# Reading a minibinder interface on N-formylglutamate amidohydrolase

An isoleucine sits on a loop of N-formylglutamate amidohydrolase from Rhodobacterales, where the first and third helices of a 68-residue minibinder meet it. Around it lie prolines, glycines and acidic side chains.

Target sequence: MVLSANDPSPARFFGTEAAGPWLLTCEHAGHAVPQALGDLGLARADLLDHIGWDPGALALAEALADRLGARGVAQPYSRLVIDCNRPAAAPDLMPAISDARLVPGNDGLSEAARAARWEQIHQPYHAAVAAARVGRSALVSVHSFTARKQGGAPRTTEIGVLARDGNALFRHLMAGLSEAWPGPVVANDPYEIEDDSDYTIPVHAEPHGLPHVLLEVRNDLLADDAGVTRVAAALAGVLKGFTP

Starting binder: MSREIERLYDRIFALFEDPDISADDREARYRALDEILERRIESSDDEDDKRILENLQWEMRRMRKGRF

Folding the sequences together gives this model.
């Protein structure tokens, strides 16, 4: 067992239980590490940095849920423990290297240790998402990204809107958000959804024909309550106009 | 992590940091590094080294596409 009774559930619910069209997910919502895994051999600062979680993303997801009347599911463990937006075969599911930093607690993991994290965190989280999706007609996955990766150029995109199938929600949000947000809003930037690197959208939205987007907001925009409020207001203002 | 892997690590992250390398030269150096990583992954007898090399190759490929 990697999780004990004192460790949080891998699925944290937020928002309304009431019927309605919106489901929000947040796969990198926190930086918790199971007690059995200590600190993964990381300095506290590294665990709290963007390699460990998506700073501001949960706050944004909660603000969106309040504005939309949405149901939400968040995954509270650091993505370094196991990345719940990665498929089982991904080389960075439990990475030993992330953005030029070593993760010693992931070096030399046995097959049993790897299976335990999958079975006790990844599987239950996605079972919770699947259950919460029932009766919902749109899915928004909420993420944040760093303005600059180590060794990389500054990234000018402020809000990335990701979907690979051109679904109705994606088109609606791209059309409205270019007017509602003054900074750069870019389709499929800084990332693209791919089968070998993404899980939530390919598993929970695409096979069901569910209108969806994955949002990537630059995390400096989410550094305080005012920033979260501004981004949430712009996003919710556009999303409310969508008819699934 | 071996000294060879540390040197590959350093070369990969330095490649994307230098703004003066032309796009064609960066692509050529990227392909050379990717081939080195592929060979080392195939030839490695140490499972821990193999996982680190696979993780590193994955990171490099995503950096090339502007990911992370």
């Amino acid at each position: 067992m990697v999780l004990s009774a004192n460790d949080p559930s891998p699925a944290r619910f937020f928002g309304t239980e009431a019927a309605g069209p919106w489901l929000l997910t947040c796969e990198h919502a926190g930086h918790a590490v199971p007690q059995a895994l200590g600190d993964l051999g990381l300095a506290r600062a590294d665990l709290l940095d963007h390699i460990g979680w998506d700073p501001g993303a949960l706050a944004l997801a909660e603000a969106l849920a309040d504005r939309l009347g949405a149901r939400g599911v968040a995954q509270p463990y650091s993505r370094l423990v196991i990345d719940c937006n990665r498929p089982a075969a991904a080389p960075d599911l439990m990475p030993a290297i992330s953005d030029a930093r070593l993760v010693p607690g992931n070096d030399g993991l046995s097959e049993a240790a790897r299976a335990a994290r999958w079975e006790q965190i990844h599987q239950p989280y996605h079972a919770a998402v699947a259950a919460a999706r029932v009766g919902r007609s749109a899915l928004v996955s909420v993420h944040s990204f760093t303005a600059r990766k180590q060794g990389g150029a500054p990234r000018t995109t402020e809000i990335g809107v990701l979907a690979r199938d051109g679904n109705a929600l994606f088109r609606h949000l791209m059309a409205g958000l270019s007017e509602a947000w003054p900074g750069p809003v870019v389709a499929n930037d800084p990332y693209e959804i791919e089968d070998d690197s993404d899980y939530t959208i390919p598993v929970h939205a695409e096979p069901h024909g569910l209108p969806h987007v994955l949002l990537e907001v630059r995390n400096d925009l989410l550094a305080d309550d005012a920033g979260v409020t501004r981004v949430a207001a712009a996003l919710a203002g556009v999303l409310k106009g969508f008819t699934p | 992590m071996s000294r060879e892997i540390e040197r590959l690590y350093d070369r990969i992250f330095a490649l994307f940091e230098d703004p003066d390398i032309s796009a064609d030269d960066r692509e050529a150096r990227y392909r050379a590094l990717d081939e080195i990583l592929e060979r080392r992954i195939e030839s490695s007898d140490d499972e821990d080294d193999k996982r680190i090399l696979e993780n590193l190759q994955w990171e490099m490929r995503r950096m090339r596409k502007g990911r992370f």

Nothing here is measured: all structures and effects on binding are computed. Each round makes substitutions in the parent sequence, the best design so far, and only a predicted improvement replaces it.

## Round 1

With E59I and R67W swapped in, does the binder hold the target any differently? Yes, it is predicted to lose hold. Binder Glu59 lies near the like-charged target Asp92, and binder Arg67 grazes target Lys149. Removing like charges sounds helpful, but the variant cannot be placed reliably, so contacts offer no explanation.

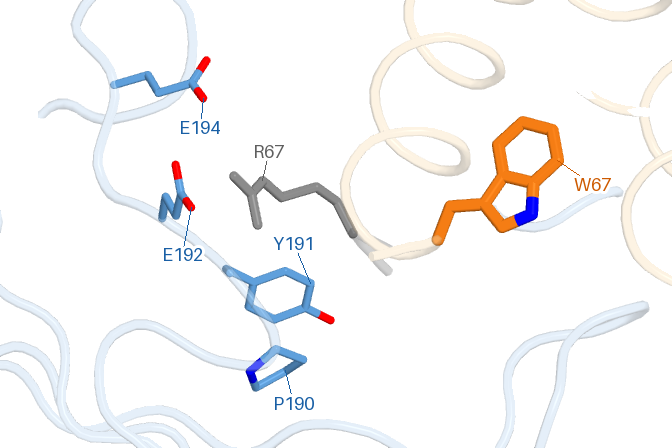
R67W laid onto the parent's pose near target Tyr191, Glu192 and Glu194, with the old side chain gray, the new orange and target residues blue. Dashes in these pictures mark polar contacts in a single prediction; the text goes by what most predictions agree on, which may be fewer bonds.

## Round 2

How does binding shift, if at all, with F13Q and N55H? The prediction shifts downward. Binder Phe13 rests against target Ala100, while binder Asn55 hydrogen-bonds to the target backbone at Ala96 and Ile97. A histidine ring may not reproduce those amide bonds, but the variant's position is uncertain and either substitution could be responsible.

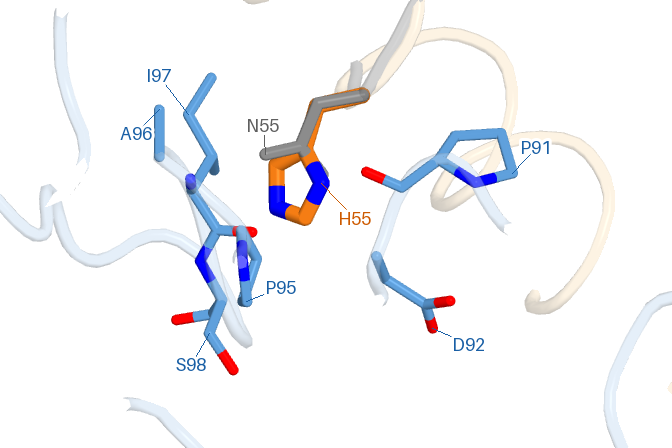
N55H laid onto the parent's pose beside target Pro95, Ala96 and Ile97.

## Round 3

Does the R51E, W58V variant bind more tightly than the parent sequence? No, modelled binding is weaker. Binder Arg51 forms a salt bridge with target Glu111. Binder Trp58 lies against target Pro91, Asp92, Asp196 and Ser197, hydrogen-bonding to Asp92. Both the reversed charge and the lost ring are plausible costs, and no dependable arrangement emerges.

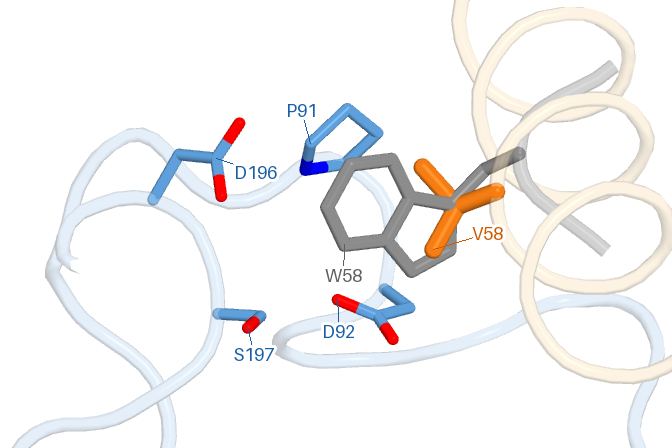
W58V with target Pro91, Asp92, Asp196 and Ser197.

## Round 4

What is the likely effect of D48N with R67W? A large predicted gain in binding. Binder Asp48 only brushes target Gly108, whereas Asn48 nestles against it, hydrogen-bonding to its backbone and to target Asp107. The backbone of binder Met1 also bonds to Asp107. A neutral amide probably suits this acidic spot, and Trp67 makes no steady contact, though neither substitution is tested alone. Both enter the parent sequence.

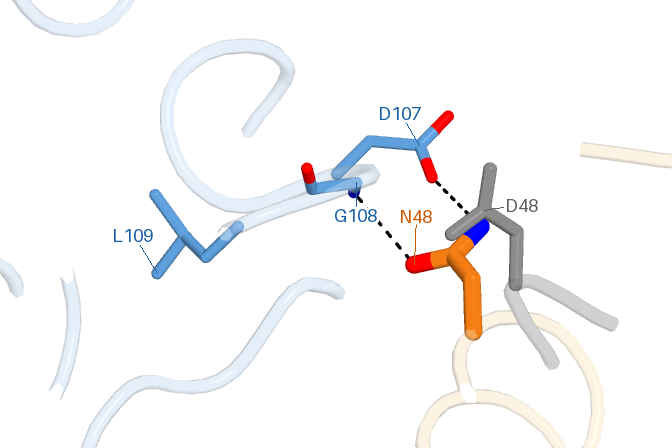
D48N with target Asp107, Gly108 and Leu109.

## Round 5

If we swap in R62Y, does the hold change? Not really; it is predicted to stay about the same. Binder Arg62 sits near the like-charged target Arg86, and tyrosine finds no lasting partner, so the position seems to contribute little. Arg62 stays.

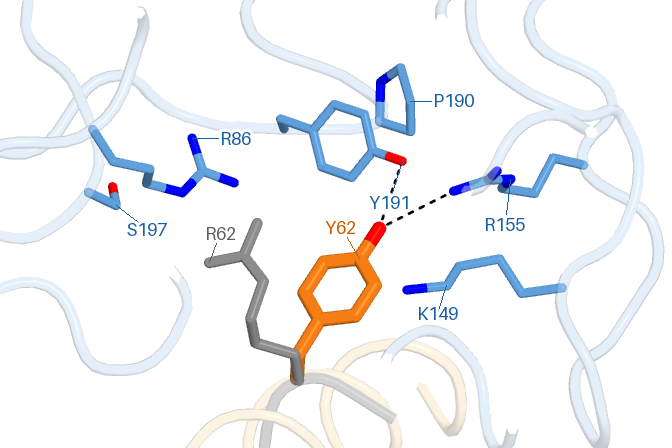
R62Y with target Arg86, Tyr191 and Ser197.

## Round 6

Which way does binding move with M1N and F13V? Sharply downward, in the prediction. Binder Asn1 loses the backbone bond to target Asp107, and Val13 scarcely reaches target Ala100, which phenylalanine covered. A new contact between binder Phe16 and target Gly151 evidently fails to compensate. The substitutions' shares of the loss cannot be separated.

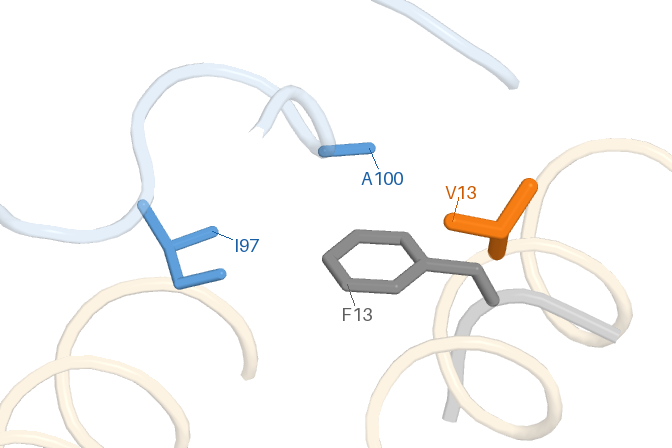
F13V with target Ile97 and Ala100.

## Round 7

Does E59I alone tighten binding? No, computed binding is far weaker. In this parent, binder Glu59 touches target Ser98 and hydrogen-bonds to the backbone of Asp99, despite that residue's negative charge. Isoleucine leans on target Ile97 instead, and its side chain cannot hydrogen-bond. The polar contact appears to outweigh the repulsion.

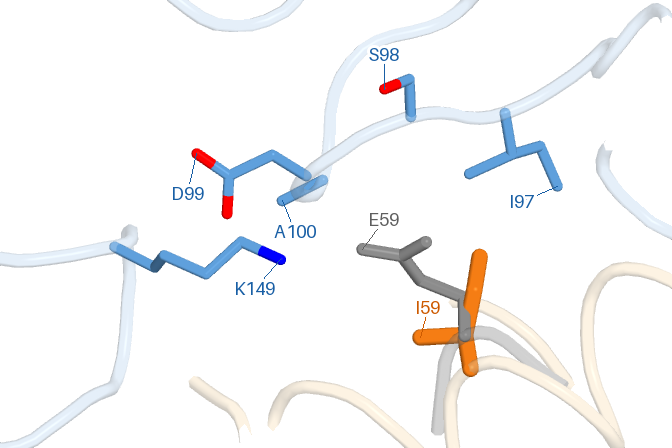
E59I with target Ile97, Ser98 and Asp99.

## Round 8

What are L56T and K65H likely to do? They bring a large predicted loss. Binder Leu56 presses against target Ile97, which the shorter, more polar threonine hardly reaches. Binder position 65 trades a faint touch on target Glu194 for contact with Glu192. Binder Tyr9 also loses target Leu102, and binder Glu17 its bond to target Gln150. Poorer hydrophobic packing is a plausible cause, though not an isolated one.

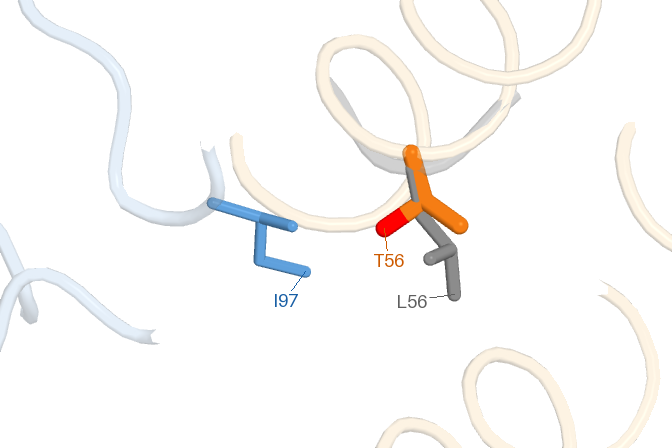
L56T with target Ile97.

## Round 9

With Y9A and E54D in place, is the hold any different? Not really, by the prediction. Binder Tyr9 lies across target Ile97 and Leu102 and bonds to the Ala100 backbone; alanine gives all this up. However, binder Asp54 settles against target Pro91, and binder Met1 against Ile97. These gains may offset the loss, or the ring may be dispensable. The parent sequence stands.

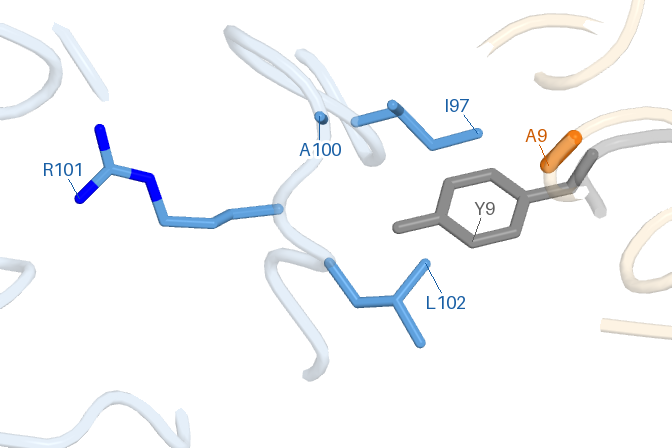
Y9A with target Ile97, Ala100 and Leu102.

## Round 10

Do F13H and E17I shift binding? Predicted binding stays about level. Binder His13 only skims target Ala100, and binder Ile17 loses glutamate's hydrogen bond to target Gln150. Thinner contacts do not explain an unchanged result, though they suggest that this bond is expendable. Neither substitution is kept.

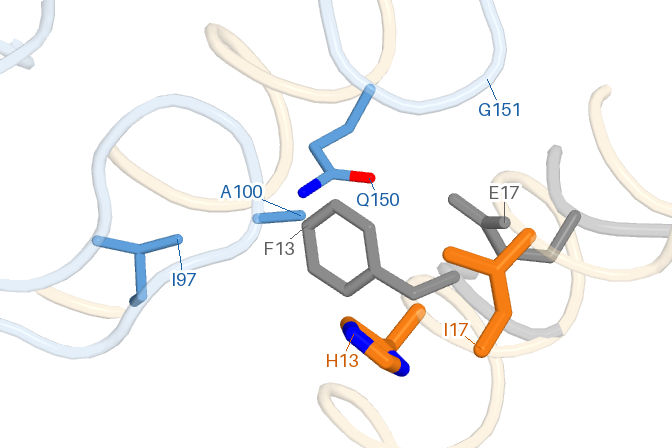
F13H and E17I with target Ala100, Gln150 and Gly151.

## Round 11

Is the N48Y variant a tighter binder than its parent? No, it is predicted to be weaker. Binder Tyr48 spreads over target Gly108, Leu109 and Ser110 but forfeits asparagine's hydrogen bonds to Asp107 and Gly108. Well-placed polar bonds seem worth more here than broader coverage.

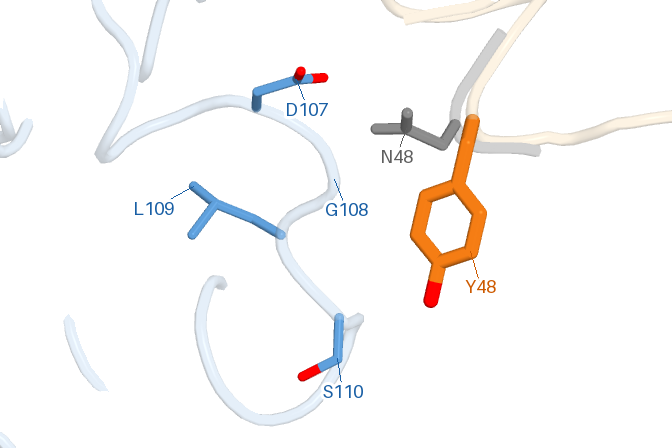
N48Y with target Asp107, Gly108, Leu109 and Ser110.

## Round 12

What should we expect from E17D with I52A? A loss in modelled binding. The shorter binder Asp17 no longer bonds to target Gln150. Binder Ala52 keeps a light touch on target Ile97 but drops those on Ala96 and Asp107. Binder Met1 gains contact with Ile97, while binder Asn48 loses its bond to target Gly108. Since round 10 tolerates losing the Gln150 bond, the smaller residue at 52 is the likelier cause.

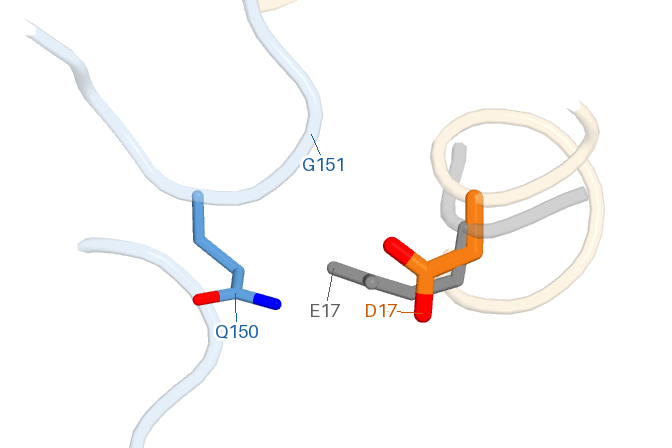
E17D with target Gln150 and Gly151.

## Round 13

Does swapping in Y9D and R51K alter the hold? Yes, the predicted hold is far weaker, and the binder has no trustworthy placement. Aspartate at binder position 9 would put a short, charged group near target Ile97 and Leu102. Lysine at 51 keeps the positive charge but may not match arginine's geometry at target Glu111. Either could matter.

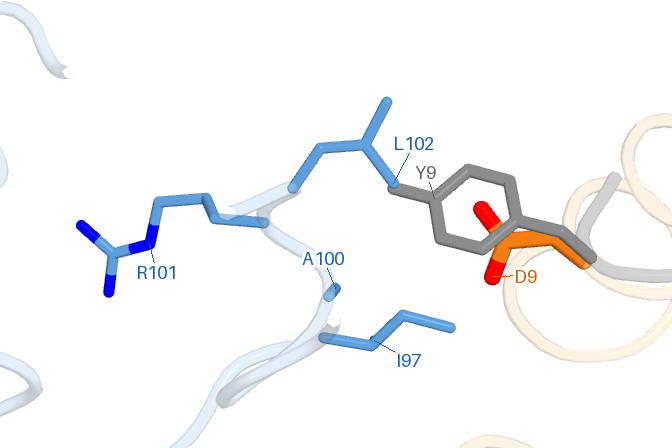
Y9D laid onto the parent's pose beside target Ile97, Ala100 and Leu102.

## Round 14

How does binding respond to R51E alone? It falls steeply in the prediction, again without a reliable arrangement. Binder Arg51 pairs with target Glu111 and lies along target Arg114, despite their shared charge. Glutamate might seem a match for Arg114, but it would replace the salt bridge with repulsion, the probable reason for the loss.

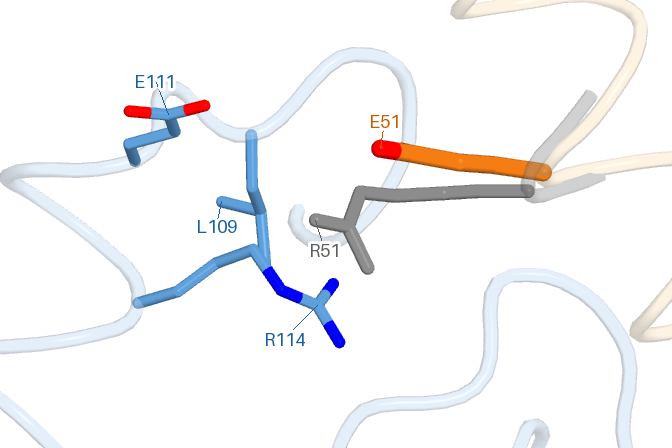
R51E with target Leu109, Glu111 and Arg114.

## Round 15

Does Y9K bind more tightly than the parent sequence? Yes, it is predicted to. Binder Lys9 keeps tyrosine's contacts with target Ile97 and Leu102 and the bond to the Ala100 backbone, as suits a long hydrocarbon stem with a polar tip. Binder Met1, Phe13 and Phe16 gain contacts with target Ile97, Asp99 and Gly151, respectively, so flexibility may let the neighbors settle closer. Y9K is carried forward.

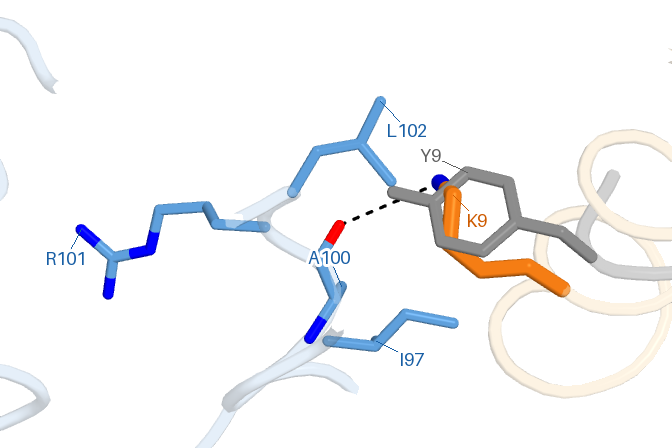
Y9K with target Ile97, Ala100 and Leu102.

## Round 16

What is the likely effect of F13Y with E17G? A predicted gain. Binder Tyr13 retains the ring's contacts with target Asp99, Ala100 and Gln150 and adds a hydrogen bond to the Ala100 backbone. Binder Gly17 gives up the Gln150 bond, while binder Met63 now meets target Gly151. The added hydroxyl may help, as may the freed space. Both substitutions join the parent sequence.

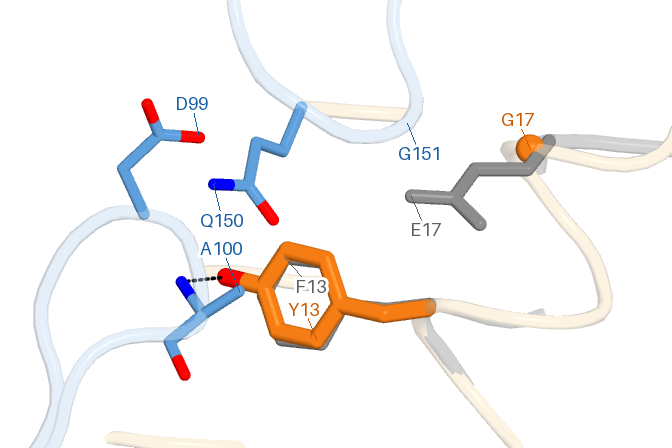
F13Y and E17G with target Asp99, Ala100, Gln150 and Gly151.

## Round 17

If we swap in M1F and I52L, does the hold change? Yes, it is predicted to weaken. Binder Phe1 touches target Ala96, Leu102, Pro104 and Asp107, but loses methionine's contact with Ile97 and the backbone bond to Asp107. Binder Leu52 merely grazes Ala96 and Ile97, where isoleucine fits snugly. Binder Lys9 and Asn55 gain contacts with target Ala100 and Ile97, apparently too little to compensate. Either change of shape could be responsible.

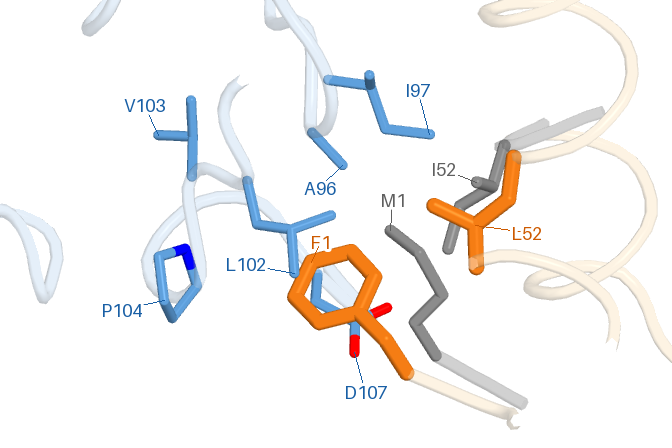
M1F and I52L with target Ala96, Ile97, Leu102 and Asp107.

## What this target wants

The best design comes from round 16 and carries Y9K, F13Y, E17G, D48N and R67W. Its interface is confidently modelled, and its predicted binding is far better than the starting binder's.

Final binder: MSREIERLKDRIYALFGDPDISADDREARYRALDEILERRIESSDDENDKRILENLQWEMRRMRKGWF

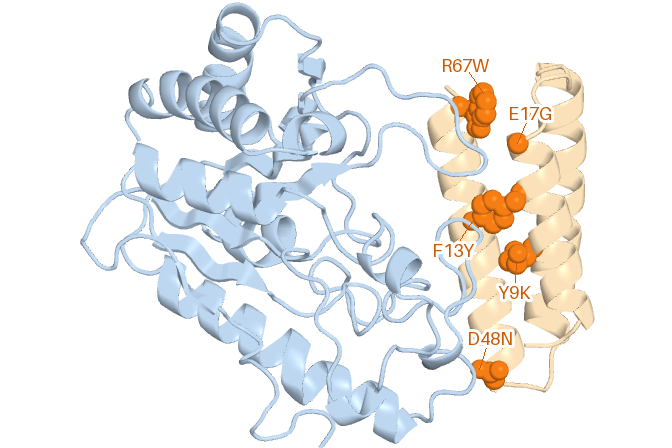
The whole final complex, with the target pale blue, the binder pale orange and side chains that differ from the start as orange spheres.

The predictions favor surrounding target Ile97 with aliphatic groups, from binder Met1, Ile52, Leu56 and the stem of Lys9. They also favor polar groups that reach the target's loop backbone: binder Lys9 and Tyr13 to Ala100, Asn48 to Gly108, Asn55 to Ala96 and Ile97, and Glu59 to Asp99. Binder Arg51 supplies a salt bridge to target Glu111, and binder Trp58 a broad ring against target Pro91 and Asp92. Single substitutions support the choices at binder positions 9, 48, 51 and 59; the others rest on paired changes and contacts. Positions 17 and 62 look more forgiving.

The predictions disfavor glutamate at binder position 51, tyrosine at 48 and isoleucine at 59, and, less certainly, smaller side chains at 52, 56 and 58. Before removing a like charge, check what else that residue does.